Researcher: How does a nanobody grip a mostly helical surface where aromatic and aliphatic side chains sit among threonines, a histidine and an arginine? The target is a PucR family transcriptional regulator from Actinomycetes, possibly just one domain of it.

Target: MSPSKDLLRTAEVFLDAGGVASIAAAHLHVHRTTLYYRLSRITETTGLDLQDGLDRLTLHLAIKAAKVCGYL

Starting nanobody: EVQLQESGGGLVQAGGSLRLSCAASGRTFSIDAMGWFRQAPGKEREFVAEIRSSDGSTYYADSVKGRFTISRDNAKNTVYLQMNSLKPEDTAVYYCAAPPKRNLLTFYWGQGTQVTVSS

Computed backbone of the complex, before any changes:
């Protein structure tokens, strides 16, 4: 199952912030628990652990590649 | 595993008050915060309030600030949501929630309790 575009935007902001939840939440104008809720849905749909550096890299590269190719 | 059990929902008139409770059991030392989300029909589940176990700090959604108060009874591993000055737009299923400290894979959720505010 693929995450929605809104969830992928949330993931991108979080990963662009270096995995710093407070920075990502501020950028998205949401409380950190809302951010964690959205990230948990990304984890559910992708199976990736966003506390794992290789999984972060995998997702981050996939998002950036999809944007470059016009899928996002 | 953490298990969350909610109580206290019901029907209340606008301007009224209601107190929700959520008891946590199981591996409760593994959670740092407890709080509440709510979901109205046809809407996405949204954050309401949380209290952090380590320092007792609280945070509220803007829509409930000044009307809702979250508190914790550490001896009972129970979190309360006192809802005052209720409005019809507060009508929703209220879910107790516990985000994991180190694991973004699983949020712990209660089964939900219905709050209905009649005008």
């Amino acid at each position: 199952m693929s995450p929605s575009k809104d969830l992928l935007r949330t993931a991108e902001v979080f990963l662009d912030a270096g995995g710093v939840a407070s920075i990502a939440a501020a950028h998205l104008h949401v409380h950190r628990t809302t951010l964690y809720y959205r990230l948990s849905r990304i984890t559910e749909t992708t199976g990736l652990d966003l506390q794992d550096g290789l999984d972060r890299l995998t997702l981050h590269l996939a998002i950036k590649a999809a944007k470059v190719c016009g899928y996002l | 595993e953490v298990q969350l059990q909610e109580s206290g929902g019901g029907l209340v008139q606008a301007g009224g008050s209601l107190r929700l409770s959520c008891a946590a059991s199981g591996r409760t030392f593994s959670i740092d915060a407890m709080g509440w989300f709510r979901q109205a029909p046809g809407k996405e589940r949204e954050f309401v309030a949380e209290i952090r176990s380590s320092d007792g700090s609280t945070y509220y959604a803007d829509s409930v600030k000044g009307r809702f108060t979250i508190s914790r009874d550490n001896a009972k591993n129970t979190v309360y949501l006192q809802m005052n000055s209720l409005k019809p737009e507060d009508t929703a299923v209220y879910y107790c929630a516990a985000p994991p400290k180190r694991n973004l894979l699983t949020f712990y959720w209660g089964q939900g309790t219905q709050v209905t505010v009649s005008s």

Modeller: It has to cover the greasy parts while leaving polar groups with partners. Initially, binder framework residues F37, F47 and W109 lie against target T33 or Y37, CDR2 faces target H31 to T33, and CDR3 reaches around target Y36. Numbering is sequential along each chain, not an antibody scheme. All structures here are computed, as is every verdict on whether an edit helps, hurts or preserves binding; none is measured.

Researcher: The first step is D32N with R52E. Binder D32 has no lasting contact, and R52 sits near the like charge of target R32.

Modeller: Predicted binding is essentially unchanged, so the starting design stays. E52 forms a salt bridge with target R32, N32 finds no partner, and binder N103 gains contact with target Q51. Perhaps water competes too well for the charge pair to pay.

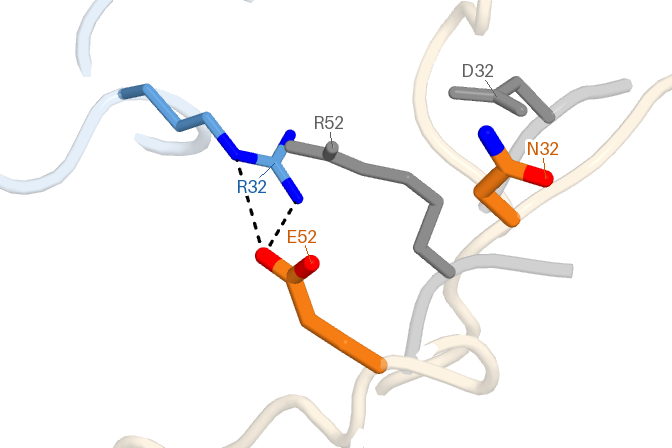
R52E and D32N with target R32; old side chains are gray, new ones orange and target residues blue. These views use one predicted model apiece and draw its polar contacts as dashes; the discussion ignores those that don't recur across predictions.

Researcher: What about E50P with L104Y? E50 hydrogen-bonds to target H31 and T33 and pairs with R32, while L104 rests on target Y36, L39 and Q51.

Modeller: Predicted affinity is lower, and neither edit is kept. No reliable binding arrangement emerges. Proline cannot supply glutamate's hydrogen bonds and tyrosine may be too bulky, so either could be responsible.

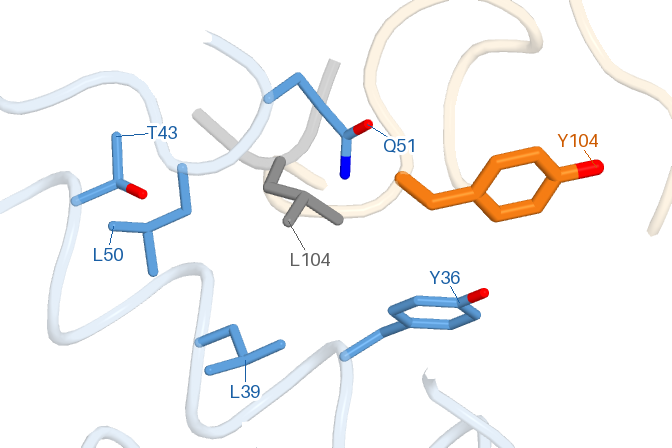
L104Y, overlaid on the earlier pose, with target Y36, L39 and Q51.

Researcher: And Y59L with F107R? Y59 lies against target H31, and F107 against T33, Y36 and Y37.

Modeller: Predicted binding is reduced, leaving the starting design in place. The complex is too uncertain for reading contacts, but a charge among those target rings could be costly, as could losing the binder's ring beside H31.

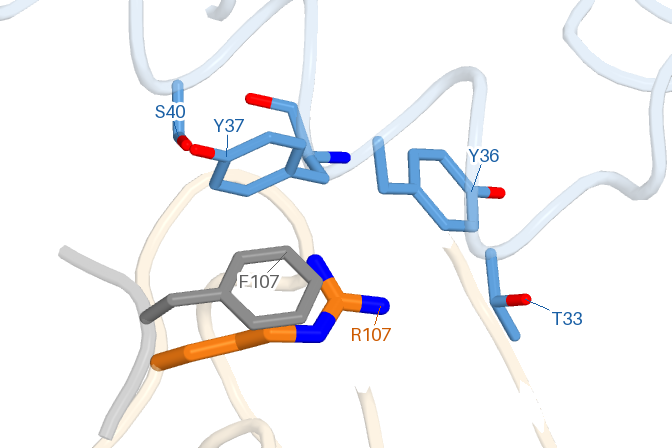
F107R with target T33, Y36, Y37 and S40.

Researcher: Next come P99Q and L105M in CDR3. P99 has no persistent contact, and L105 only grazes target S40 and T43.

Modeller: Predicted affinity is higher, making this the best design so far. M105 settles against target F14, Y36, L39 and L50, Q99 brushes T33 and Y36, and binder F107 adds S40. Flexible methionine plausibly suits that hydrophobic patch, though removing proline may also help the loop adjust.

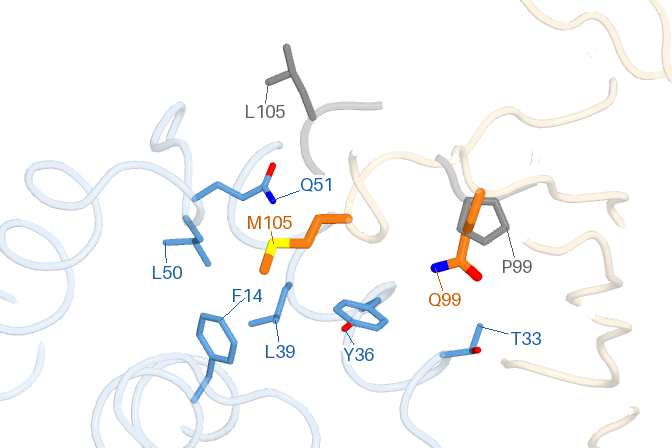
L105M and P99Q, with the old binder overlaid on the new pose, near target F14, Y36, L39 and L50.

Researcher: On that design, what do R102Y and T106K do? R102 skims target Q51, and T106 has no regular partner.

Modeller: Predicted binding is improved, and both carry forward. Y102 still only skims Q51 and K106 has no partner either, although binder N103 now packs against Q51. The edited residues' contacts don't explain the gain; loop shape might.

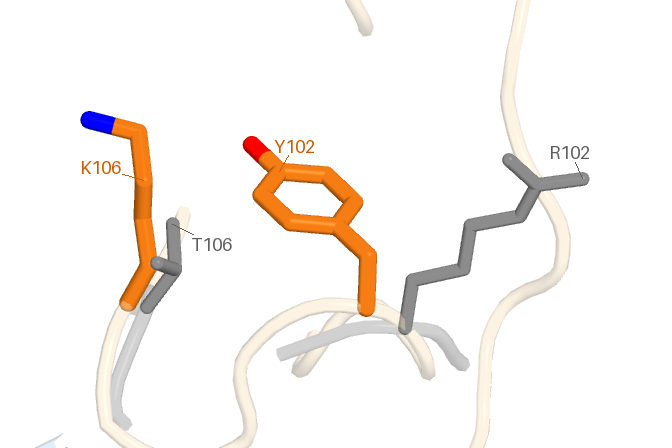
R102Y and T106K, with no target residue near enough to draw.

Researcher: Now L104I with F107M. At this point L104 contacts target Y36, and F107 spans T33, Y36, Y37 and S40.

Modeller: Predicted affinity is much lower, so both are dropped. There is no dependable pose. Since both replacements are hydrophobic, the shape of the ring or of the leucine probably matters beyond greasiness.

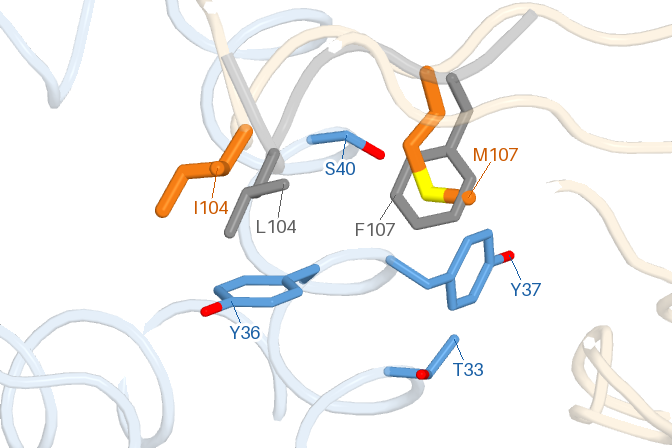
F107M and L104I with target T33, Y36, Y37 and S40.

Researcher: How about E50Y with Y102H? E50 hydrogen-bonds to target T33, and Y102 lightly touches Q51.

Modeller: Predicted binding is greatly reduced against the best design so far, which stands. Y50 leans on T33 without the hydrogen bond, H102 still grazes Q51, and binder N103 loses its hydrogen bond to Q51. Those missing polar links may be the cost.

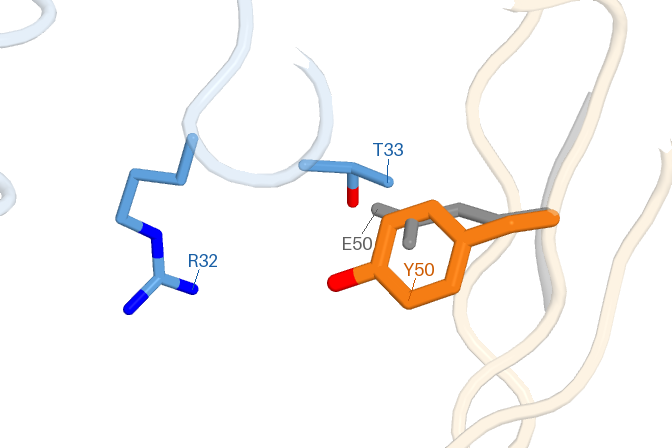
E50Y with target R32 and T33.

Researcher: Then Q99I with M105L? Q99 brushes target T33 and Y36, while M105 covers F14, Y36, L39 and L50.

Modeller: The pair is set aside, as predicted affinity is lower. L105 keeps Y36 and L39 but misses F14 and L50, and I99 brushes only T33. Binder N103 leaves target Q51, and binder R45 leaves Y37. Methionine's reach looks useful, but position 99 changes too.

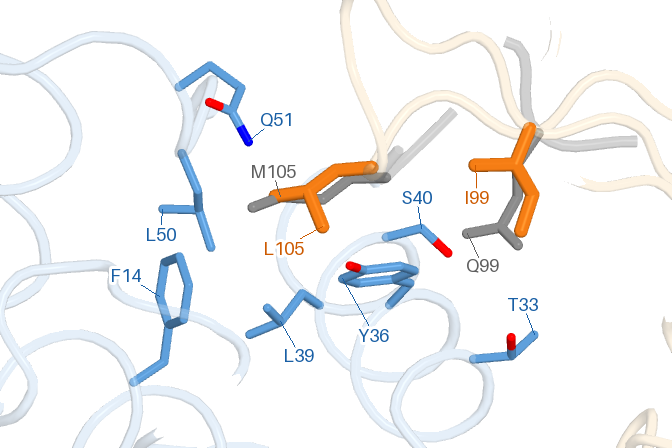
M105L and Q99I with target F14, T33, Y36, L39 and L50.

Researcher: The next step pairs R52Q with L104I. R52 remains near target R32, and L104 against Y36.

Modeller: Predicted affinity is far lower, and neither stays. Q52 hydrogen-bonds to R32 and I104 still meets Y36, while binder N103 stops packing on Q51. Both steps containing L104I fare badly, so branching near the backbone may disturb the loop, though that edit never appears alone.

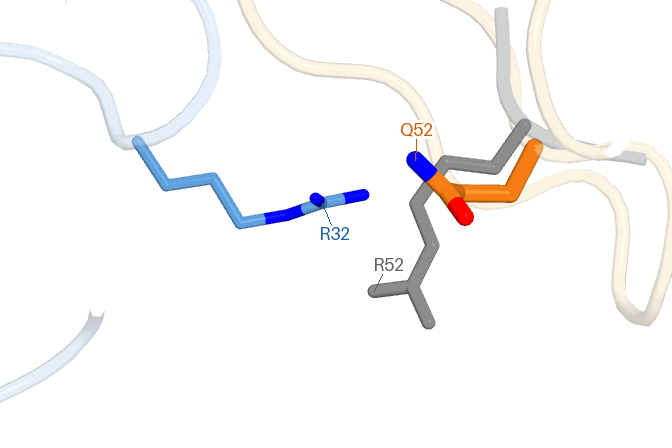
R52Q with target R32.

Researcher: What of Q99S with N103T? Q99 lightly contacts target T33 and Y36; N103 lies against Q51 and hydrogen-bonds to it.

Modeller: Predicted binding is sharply reduced, so these are discarded. Neither new residue holds a contact. Binder E44 also loses its salt bridge to target R41, and F107 its contact with S40. The small hydroxyl side chains may not reach where the amides did.

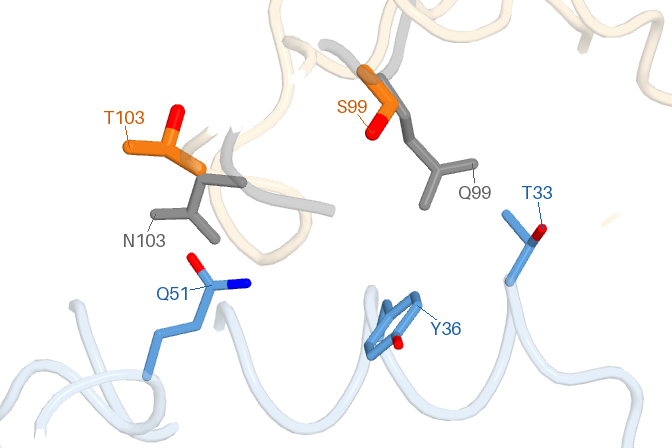
N103T and Q99S with target T33, Y36 and Q51.

Researcher: And D32W with F107S? Binder D32 now grazes target R32, and F107 covers T33, Y36, Y37 and S40.

Modeller: The best design so far stays, because predicted affinity is much lower. No trustworthy pose appears. Serine would probably leave the target's tyrosines uncovered, and tryptophan could add crowding.

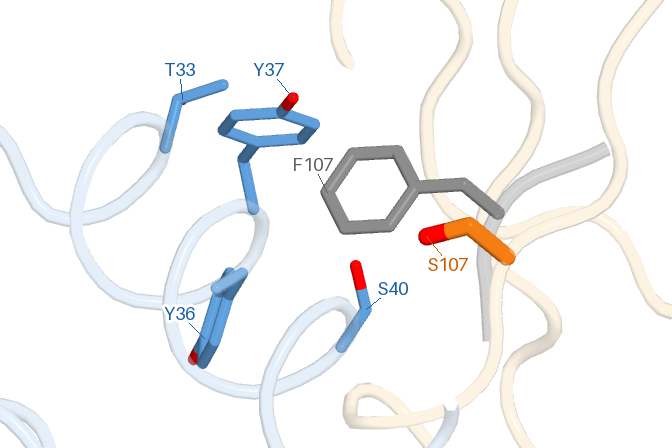
F107S with target T33, Y36, Y37 and S40.

Researcher: Suppose L104S comes with F107Y. Both old residues touch target Y36, and F107 also meets T33, Y37 and S40.

Modeller: Again predicted binding is greatly reduced, and nothing carries over. S104 still touches Y36, but Y107 retains only Y37 and S40. Binder F37 loses target T33 and F47 loses H31, while E50 gains packing on T33. The added hydroxyl or the smaller residue at 104 may shift the whole fit.

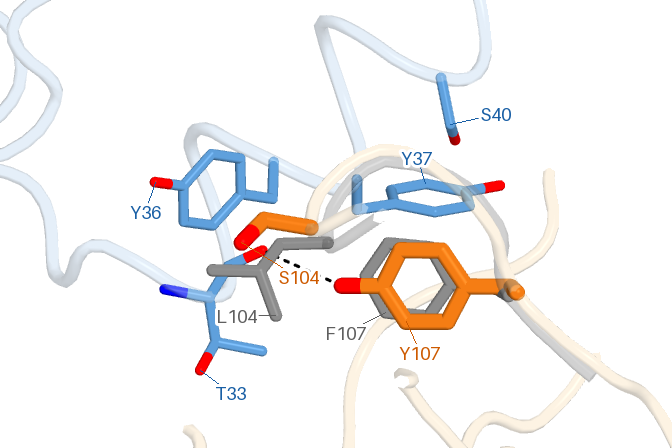
F107Y and L104S with target T33, Y36, Y37 and S40.

Researcher: What happens with E50D and N103I? E50 hydrogen-bonds to target T33, and N103 bonds to and rests on Q51.

Modeller: Predicted affinity is far lower, so neither is adopted. D50 preserves the bond to T33, whereas I103 only grazes Q51. Losing the amide is the more visible explanation, though aspartate's shorter reach could contribute.

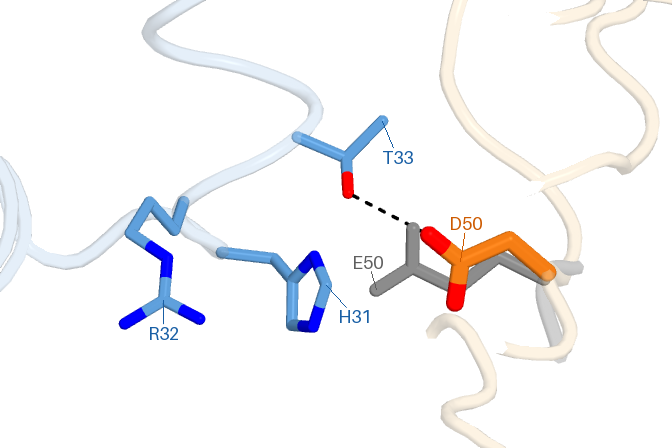
E50D with target H31, R32 and T33.

Researcher: Next are A33I in CDR1 and K101G in CDR3. Neither old residue has a sustained target contact.

Modeller: Predicted binding is improved, and this becomes the best design so far. Binder I33 just reaches target T33, and G101 has no partner. The salt bridge from binder E44 to target R41 disappears, as does M105's packing on Y36. Contacts explain little here; isoleucine may fill space, or glycine may ease a turn.

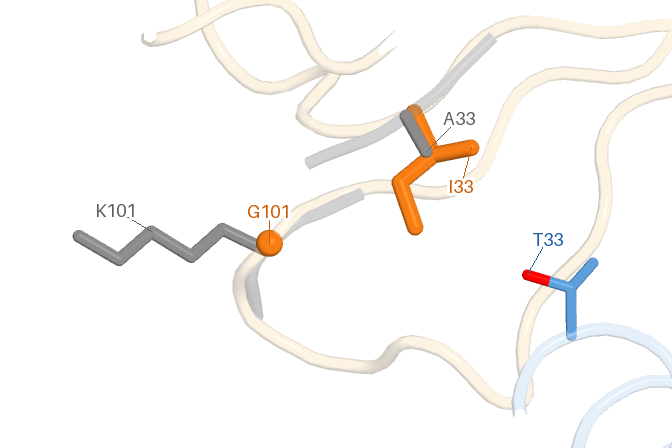
A33I and K101G with target T33.

Researcher: From there, F29S with S53F? Neither F29 nor S53 steadily touches the target.

Modeller: Predicted binding is about the same, so the edits are not retained. The replacements also stay clear, although binder M105 regains target Y36. These positions probably lie outside the interface.

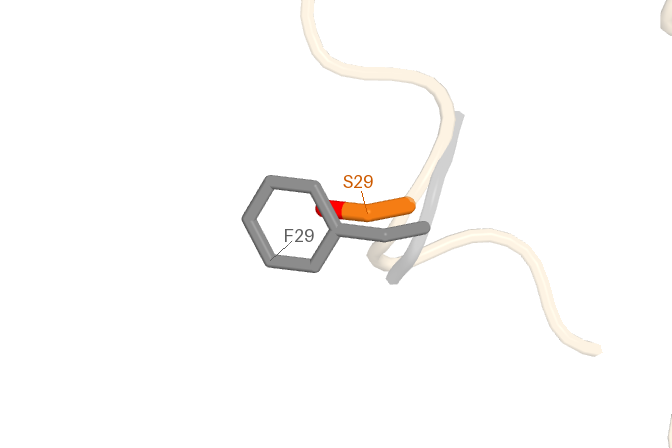
F29S, with no target residue near enough to draw.

Researcher: How do E50V and N103S fare? E50 now hydrogen-bonds to target H31 and T33 and packs against H31, while N103 rests on Q51.

Modeller: Predicted affinity is much lower, and both are left behind. The binder finds no convincing placement. Valine cannot make those hydrogen bonds, and serine may be too short for Q51.

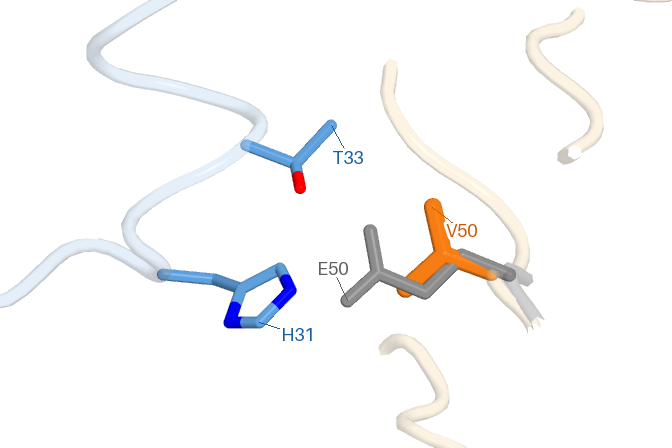
E50V, overlaid on the earlier pose, with target H31 and T33.

Researcher: What about L104D with F107E? L104 still meets target Y36, and F107 meets T33, Y36, Y37 and S40.

Modeller: Predicted binding is heavily reduced, so the best design so far holds. No pose is credible. Carboxylates would likely pay dearly for shedding water against the target's aromatic rings.

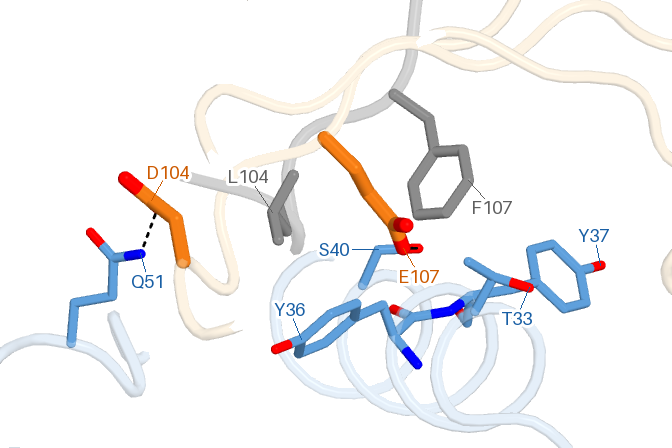
F107E and L104D with target T33, Y36, Y37 and S40.

Researcher: And N103I with M105F? N103 lies against target Q51, and M105 against F14, L39 and L50.

Modeller: Predicted affinity is far lower, and the pair is dropped. F105 keeps methionine's partners and adds Y36, S40 and Q51, yet I103 only skims Q51. The ring may crowd the loop, but N103I also accompanied an earlier large drop, so phenylalanine cannot be singled out.

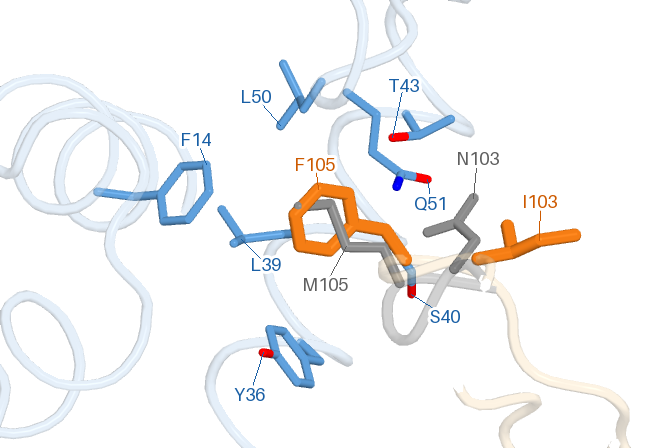
M105F and N103I with target F14, Y36, L39, L50 and Q51.

Researcher: Which design comes out best overall?

Modeller: The one carrying A33I, P99Q, K101G, R102Y, L105M and T106K. Its predicted affinity is far higher than the start's, and its interface is modelled confidently.

Final nanobody: EVQLQESGGGLVQAGGSLRLSCAASGRTFSIDIMGWFRQAPGKEREFVAEIRSSDGSTYYADSVKGRFTISRDNAKNTVYLQMNSLKPEDTAVYYCAAQPGYNLMKFYWGQGTQVTVSS

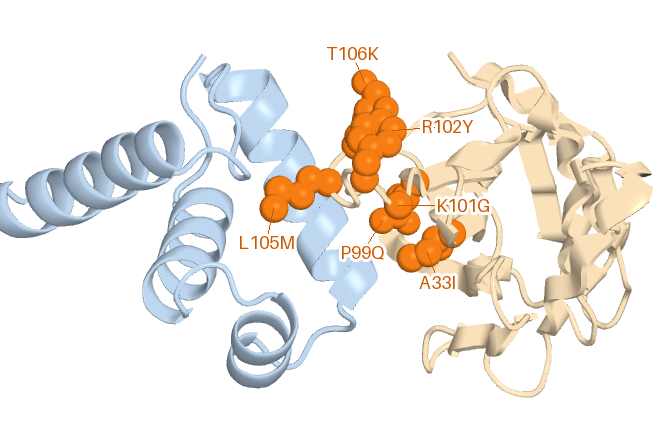
The whole final complex, with the target pale blue, the binder pale orange and side chains differing from the start as orange spheres.

Researcher: So what does this target want from a binder?

Modeller: The predictions favor a fitted hydrophobic core with polar edges. That means phenylalanine at binder 107 across target T33, Y36, Y37 and S40, leucine at 104 against Y36, and flexible methionine at 105 reaching F14, L39 and L50. At the edges they favor glutamate at binder 50, hydrogen-bonding to target H31 and T33, and asparagine at 103 beside Q51. Binder F37, R45, F47, Y59 and W109 complete the cover over target H31, T33 and Y37.

Edits always come in pairs, so each preference is an inference. Still, the predictions argue against charged or small polar residues at 104 and 107, even conservative swaps there, and giving up the glutamate at 50 or the amide at 103. Neither variant that gives target R32 a partner at binder 52 improves predicted binding, so a new bond alone is no reason to keep an edit.